Side-chain changes in a minibinder for methylmalonyl-CoA epimerase

A phenylalanine set among leucines on a helix near the start of the chain is the landmark of this site on the target, primate mitochondrial methylmalonyl-CoA epimerase. Nearby strands and loops complete the surface, and a 67-residue minibinder lays two helices across it. Every structure and outcome here reflects how a prediction model sees the interface, and none comes from an experiment.

Target sequence: MTSFLLGTLKGLFSRLQAPIPTLRASSTSQPLDQVAGSLWNLGRLNHVAIAVPDLEKAAAFYKNILGAQVSEAVPLPEHGVSVVFVNLGNTKMELLHPLGRDSPIAGFLQKNKAGGMHHICIEVDNINAAVMDLKTKKIRSLSEEVKIGAHGKPVIFLHPKDCGGVLVELEQA

Starting binder: NSSLSSGEALEELEDFRFTAYQYRDIIENILRAAEASGGEDRRRYERDAAEGLRKLDRYIADYERRN

Predicted structure:
Amino acid sequence: MTSFLLGTLKGLFSRLQAPIPTLRASSTSQPLDQVAGSLWNLGRLNHVAIAVPDLEKAAAFYKNILGAQVSEAVPLPEHGVSVVFVNLGNTKMELLHPLGRDSPIAGFLQKNKAGGMHHICIEVDNINAAVMDLKTKKIRSLSEEVKIGAHGKPVIFLHPKDCGGVLVELEQA
Amino acid sequence: NSSLSSGEALEELEDFRFTAYQYRDIIENILRAAEASGGEDRRRYERDAAEGLRKLDRYIADYERRN
Repeated sequence: MTSFLLGTLKGLFSRLQAPIPTLRASSTSQPLDQVAGSLWNLGRLNHVAIAVPDLEKAAAFYKNILGAQVSEAVPLPEHGVSVVFVNLGNTKMELLHPLGRDSPIAGFLQKNKAGGMHHICIEVDNINAAVMDLKTKKIRSLSEEVKIGAHGKPVIFLHPKDCGGVLVELEQA
Repeated sequence: NSSLSSGEALEELEDFRFTAYQYRDIIENILRAAEASGGEDRRRYERDAAEGLRKLDRYIADYERRN
């Protein structure tokens, strides 16, 4: 099943002039000589998620006023949101609007009717090691286990009370 | 749209491609999750990937009809 679905995906993209892989410099495998943290490394800011009451209006602001490249809306009902991606080059913004009855961001929008910053997502090179290390440091997560997030990658959310009031998502790079 | 400038047509193509690449990246990641899973989890991820592919196929077809 999986290889058939992958073949179908490749067939769809044969019509889109897929990006040519570029020469990639070796990433440094020796970021920090660490202390106890050498089991995992923090990476780049993957995205800032913004909950918005009007997805089309928010997308238009970033596209037409700020001049960003902005995707069309991508419905992700399995995660209870519609997403517009804003390309900033070095990172992305994700504009999120509730989709379906039990969206995880509906409560945020009820408290913040004009919308606002919902969470940040930071990449890690080894999410399982990061979760184990953070537990020894008494940083709580919102779930007991790593889960597959909206990008199809392993993620976990950290408790905002332990992160200076910010909802932090860690995502496996 | 016979009156669009070449710049406007290029921008529309780039927006379409950026959106299509978001669908592709999500579907590929879900398929990797399926490969790493068994049982009910694997079947669920395969269903999610298939639904993503149907959405992407419709999105591409809609663009091609307009252009």

Each round makes one or more changes to the template, meaning the best design so far, and is judged against it. The starting binder is the first template.

Round 1. What happens on changing binder aspartate 48 to glutamine, in the second helix?

Result: The variant is a far poorer predicted binder and is set aside. Asp48 has no stable contact with the target, yet with neutral glutamine there the binder cannot be placed reliably. The contacts do not explain the drop.

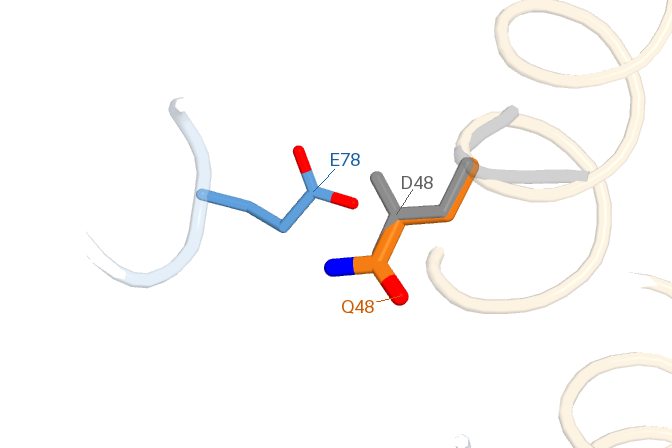
Aspartate 48 to glutamine beside target Glu78, with the old side chain in gray, the new one in orange and the target in blue. Each close-up shows one of several predicted models, with close polar atoms joined by dashes; the description keeps to bonds found in a majority of the models.

Round 2. How does the binder respond to changing asparagine 29 to threonine, in the first helix?

Result: It becomes a much poorer predicted binder, so asparagine stays. Asn29 hydrogen-bonds to the backbone of target His151 and rests against Gly152 and Lys153 in the same loop. The variant has no dependable placement, perhaps because the shorter, branched threonine cannot reach that backbone.

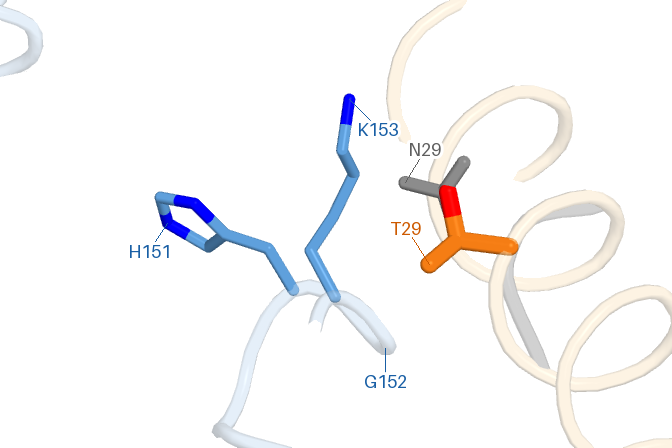
Asparagine 29 to threonine, overlaid on the template's pose, with target His151, Gly152 and Lys153.

Round 3. What comes of changing alanine 20 to isoleucine and glutamate 28 to leucine, both in the binder's first helix?

Result: The pair gives a poorer predicted binder and is dropped. In the template, Ala20 meets target Phe13 and Glu28 meets target Leu9. Greasier side chains might seem to suit those partners, but the variant's position becomes uncertain. Isoleucine may crowd the ring, though neither change is tested alone.

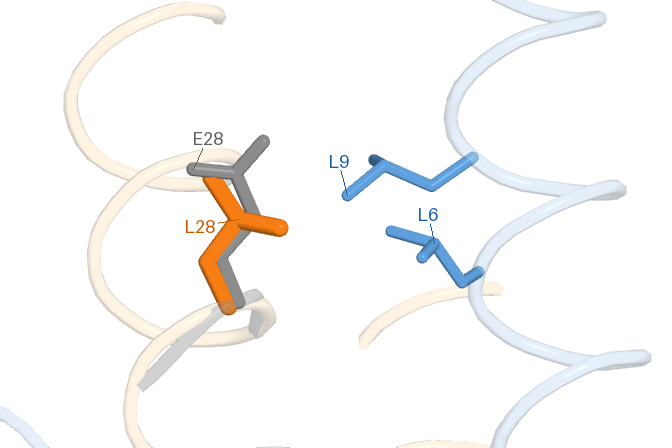
Glutamate 28 to leucine, with target Leu6 and Leu9.

Round 4. What about arginine 42 to glutamine with alanine 50 to arginine, in the binder's second helix?

Result: This is a far poorer predicted binder, and the template stands. Arg42 hydrogen-bonds to target Thr2, while Ala50 just grazes target Leu5. The variant finds no convincing arrangement. Losing the bond or putting a bulky charge beside a leucine could each contribute.

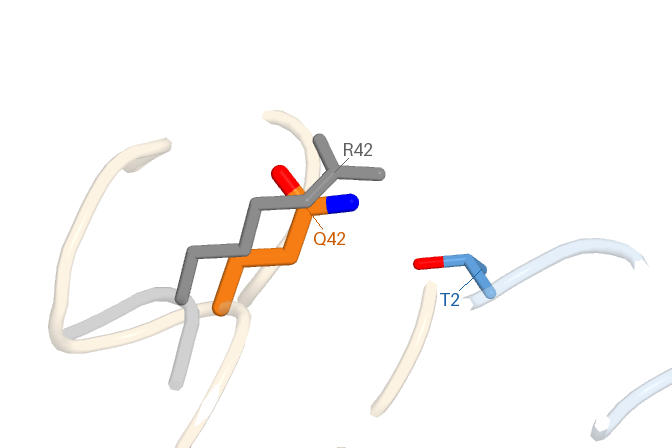
Arginine 42 to glutamine, overlaid on the template's pose, with target Thr2.

Round 5. How does changing binder glycine 52 to leucine, in the second helix, turn out?

Result: The design is a better predicted binder and becomes the template. Glycine makes no lasting contact, whereas leucine nestles against target Leu76. It plausibly fills a hydrophobic gap and steadies the helix too. Nearby, binder Lys55 trades its hydrogen bond to target Pro75 for packing, binder Tyr59 loses its hydrogen bond to target Glu72, and binder Asp48 now touches the similarly charged target Glu78.

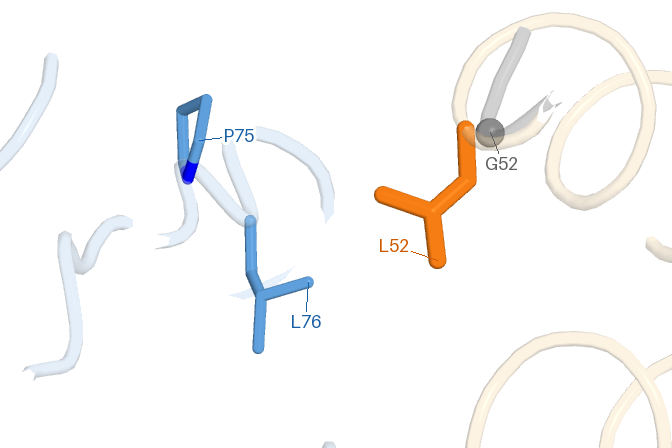
Glycine 52 to leucine, with target Pro75 and Leu76.

Round 6. One turn along, what follows from changing binder leucine 56 to methionine?

Result: Methionine makes a poorer predicted binder, so leucine remains. Leu56 touches target Leu12 and Phe13, while Met56 touches Leu9 and Leu12. Binder Ala20 also loses Phe13, suggesting that branched leucine supports the packing around this ring better than a flexible chain does.

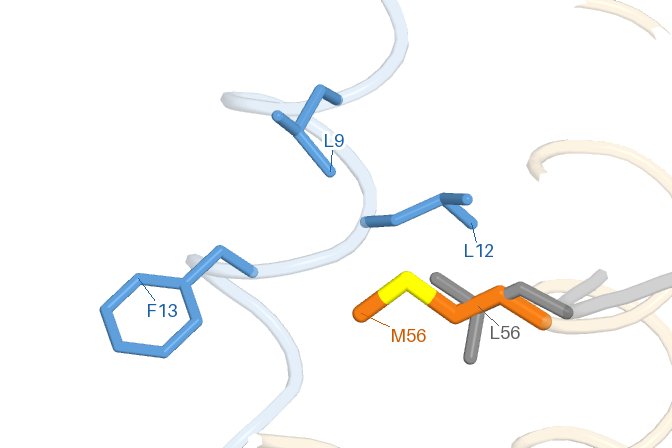
Leucine 56 to methionine, with target Leu9, Leu12 and Phe13.

Round 7. What is the effect of phenylalanine 16 to methionine plus arginine 24 to tryptophan, in the binder's first helix?

Result: A much poorer predicted binder emerges, and neither change is kept. Met16 loses the contact Phe16 makes with target Leu16. Trp24 retains arginine's partners, target Leu9 and Phe13, and adds a hydrogen bond to the Leu9 backbone. However, binder Ala20 shifts from target Phe13 to Leu16, and binder Leu52 leaves target Leu76. The pair seems to unsettle packing across both helices.

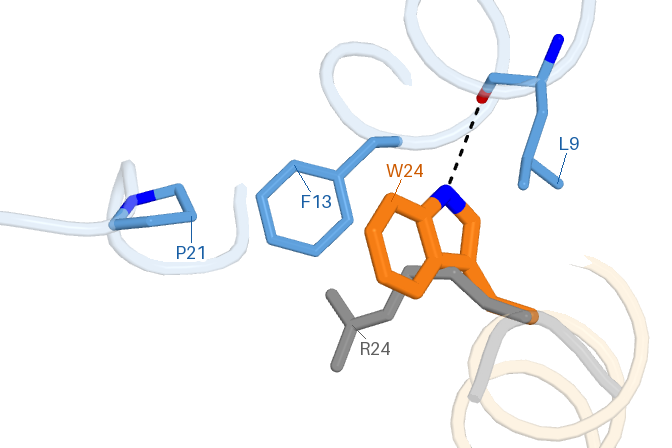
Arginine 24 to tryptophan, with target Leu9, Phe13 and Pro21.

Round 8. How do tyrosine 59 to leucine and isoleucine 60 to serine fare, late in the binder's second helix?

Result: Together they yield a poorer predicted binder and are discarded. Position 59 still meets target Glu72, but small, polar Ser60 only brushes target Leu12, where isoleucine sits snugly. Binder Ile26 also loses target Leu76 and His151. A new salt bridge from binder Arg44 to target Glu78 apparently cannot offset the lost packing.

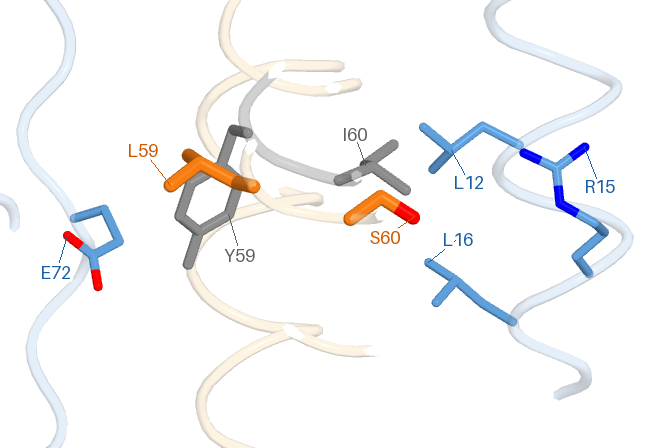
Tyrosine 59 to leucine and isoleucine 60 to serine, with target Leu12, Arg15, Leu16 and Glu72.

Round 9. With Leu52 in the template, what does changing binder aspartate 48 to glutamine do?

Result: Predicted binding is about the same, and the template keeps aspartate. Glutamine stays against target Glu78 and replaces the meeting of two negative charges with a hydrogen bond, to no clear benefit. The contrast with round 1 suggests that this change depends on its surroundings.

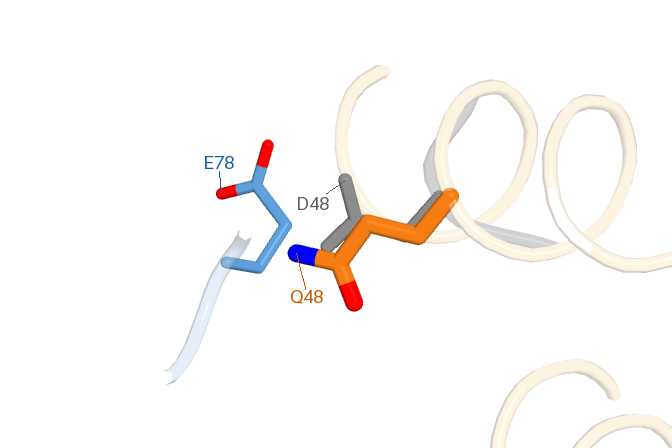
Aspartate 48 to glutamine, with target Glu78.

Round 10. What if the binder's first helix changes glutamate 14 to alanine and glutamine 22 to alanine?

Result: The variant is a poorer predicted binder and goes no further. Position 14 keeps its backbone hydrogen bond to target Gln69, and position 22 still touches target Phe85. Alanine may cover less of that ring, but the contacts, which even grow elsewhere, offer no clear explanation.

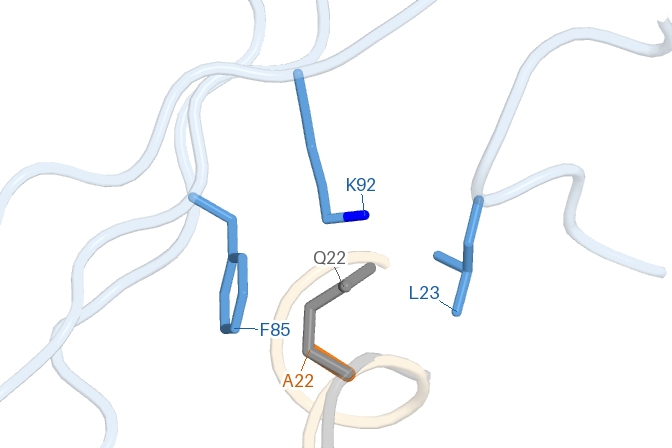
Glutamine 22 to alanine, with target Leu23, Phe85 and Lys92.

Round 11. Where does changing binder aspartate 57 to methionine, in the second helix, lead?

Result: It leads to a poorer predicted binder, leaving the template as it is. Both side chains touch target Leu12, but methionine cannot form aspartate's salt bridge to target Arg15, and binder Leu56 slips off Leu12. An acidic residue may better suit this spot near a positive charge.

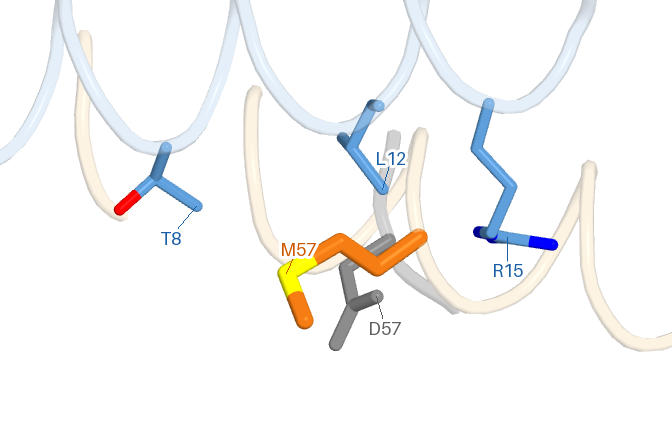
Aspartate 57 to methionine, with target Thr8, Leu12 and Arg15.

Round 12. What happens when glutamine 22 to alanine is paired with asparagine 29 to glycine in the binder?

Result: The combination is a far poorer predicted binder and is not adopted. Ala22 still meets target Phe85, but Gly29 loses the hydrogen bond to target His151 and hardly reaches that loop. Binder Ile26 loses His151 as well. Alongside round 2, this points to Asn29 as an anchor, although Ala22 may share the blame.

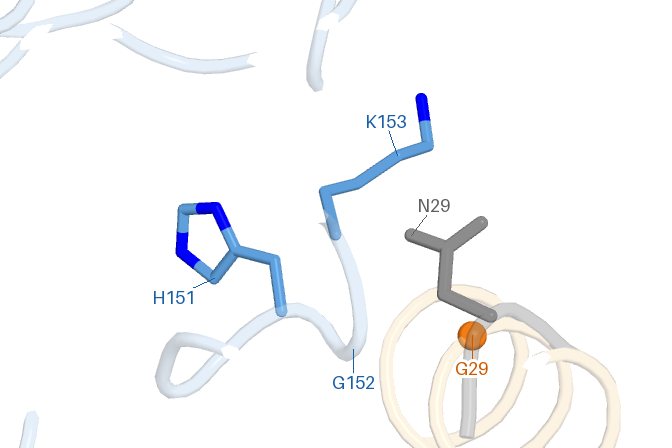
Asparagine 29 to glycine, with target His151, Gly152 and Lys153.

Round 13. How about aspartate 15 to arginine in the binder's first helix, with aspartate 57 to glutamate in its second?

Result: This is a better predicted binder, and both changes enter the template. Binder Arg15 gives up aspartate's salt bridge and sits near the positive target Lys63, but it lies along target Val70, Ser71 and Glu72, hydrogen-bonding to the backbone of the first two. Binder Glu11 takes over the bridge to Lys63. Binder Glu57 keeps target Leu12 but loses the bridge to the target's own Arg15. The new arginine's reach is a plausible source of the gain, though the changes are not tested separately.

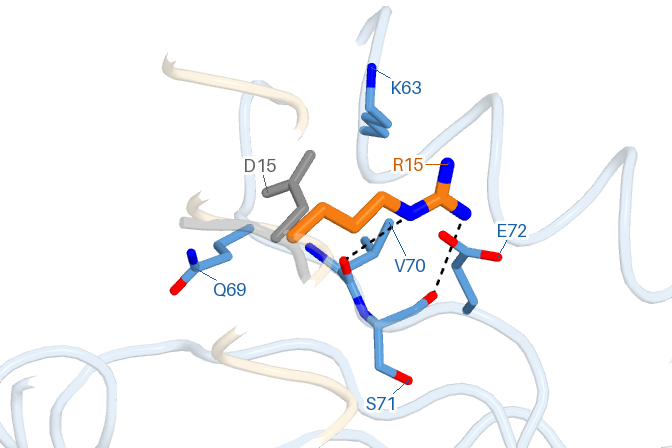
Aspartate 15 to arginine, with target Lys63, Gln69, Val70, Ser71 and Glu72.

Round 14. What does aspartate 48 to glutamine do alongside glutamate 64 to aspartate, near the binder's end?

Result: The two make a better predicted binder, which becomes the template. Gln48 rests against target Glu78 without aspartate's negative charge. The shorter Asp64 loses glutamate's salt bridge and only skims target Arg15. Relief of repulsion may help, but glutamine alone brings no gain in rounds 1 and 9, so the contacts leave this improvement partly unexplained.

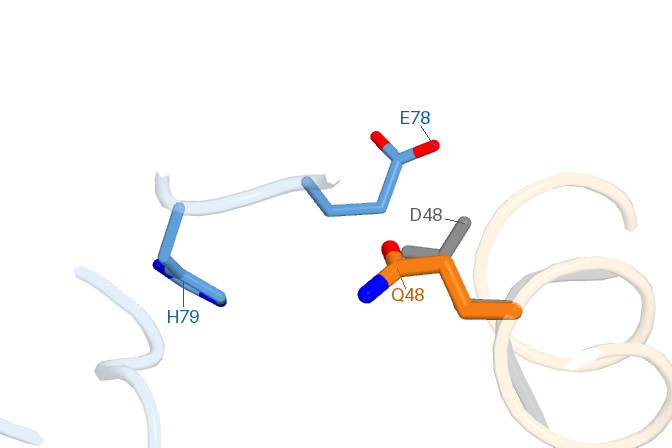
Aspartate 48 to glutamine, with target Glu78 and His79.

Round 15. How does the binder take a change of tyrosine 23 to tryptophan, in the first helix?

Result: It is a comparable predicted binder, and tyrosine is retained. The larger ring keeps target Val74 and also reaches Pro75, while binder Lys55 loses that proline. One contact may simply substitute for the other.

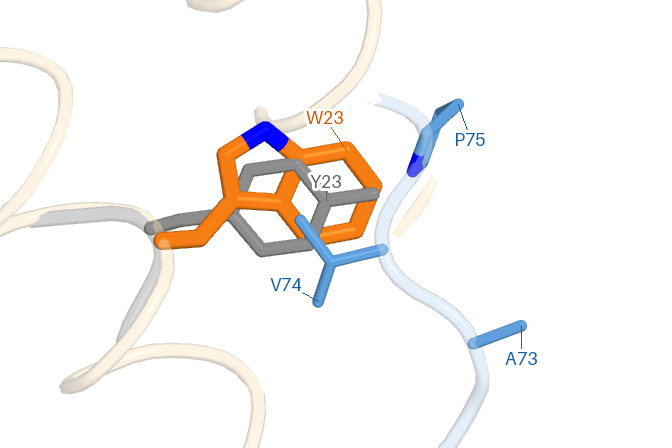
Tyrosine 23 to tryptophan, with target Ala73, Val74 and Pro75.

Round 16. What comes of tyrosine 21 to phenylalanine and arginine 42 to serine, one in each binder helix?

Result: Predicted binding is essentially unchanged, so the template holds. Either ring at position 21 contacts target Phe13, while Ser42 gives up the hydrogen bond to target Thr2. That bond looks dispensable here, which casts suspicion on Arg50 in round 4 without proving it responsible.

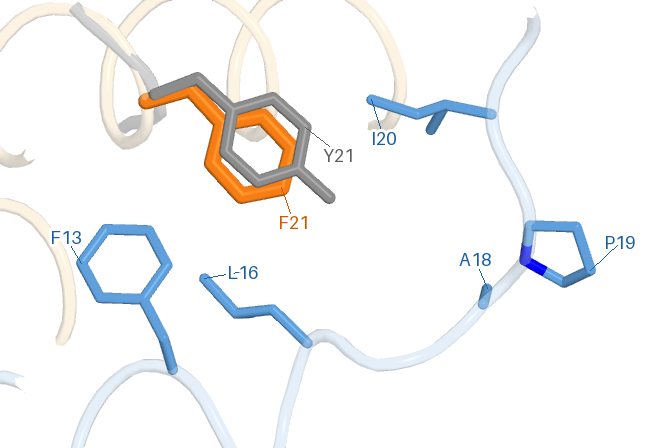
Tyrosine 21 to phenylalanine, with target Phe13, Leu16, Ala18, Pro19 and Ile20.

The best design overall is the template from round 14, which carries Arg15, Gln48, Leu52, Glu57 and Asp64. It is a far better predicted binder than the start, and its interface is modelled with confidence.

Final binder: NSSLSSGEALEELERFRFTAYQYRDIIENILRAAEASGGEDRRRYERQAAELLRKLERYIADYDRRN

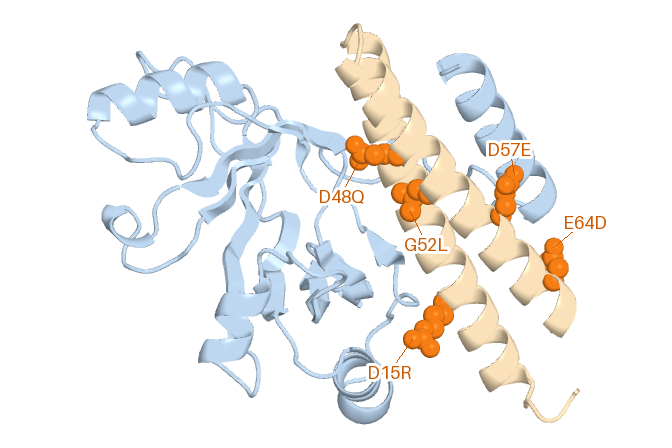
The whole final complex, with the target in pale blue, the binder in pale orange and the side chains that differ from the start as orange spheres.

What does this target want? Along its first helix, the predictions favor closely fitted nonpolar packing: binder Ala20 and an aromatic residue at 21 against target Phe13, binder Phe16 against target Leu16, and binder Ile27, Leu31, Leu53, Leu56 and Ile60 over the target's other leucines. On the strands, they favor a design with binder Phe18 and Gln22 against target Phe85, an aromatic residue at 23 against target Val74, and leucine at 52 against target Leu76.

Among polar contacts, the predictions favor side chains that reach the target's backbone, with binder Asn29 at target His151 and binder Arg15 at target Val70 and Ser71. The best design also has a neutral amide at 48 and an acid at 57, though these, like its Arg15, arrive in paired changes.

The predictions argue against shortening binder Asn29 or putting methionine at 56 or 57. Less certainly, since the evidence comes from pairs, they disfavor added bulk at binder positions 20, 24 and 50 and smaller side chains at 16, 22 and 60. An extra hydrogen bond or salt bridge is not expected to help much if the surrounding packing is lost.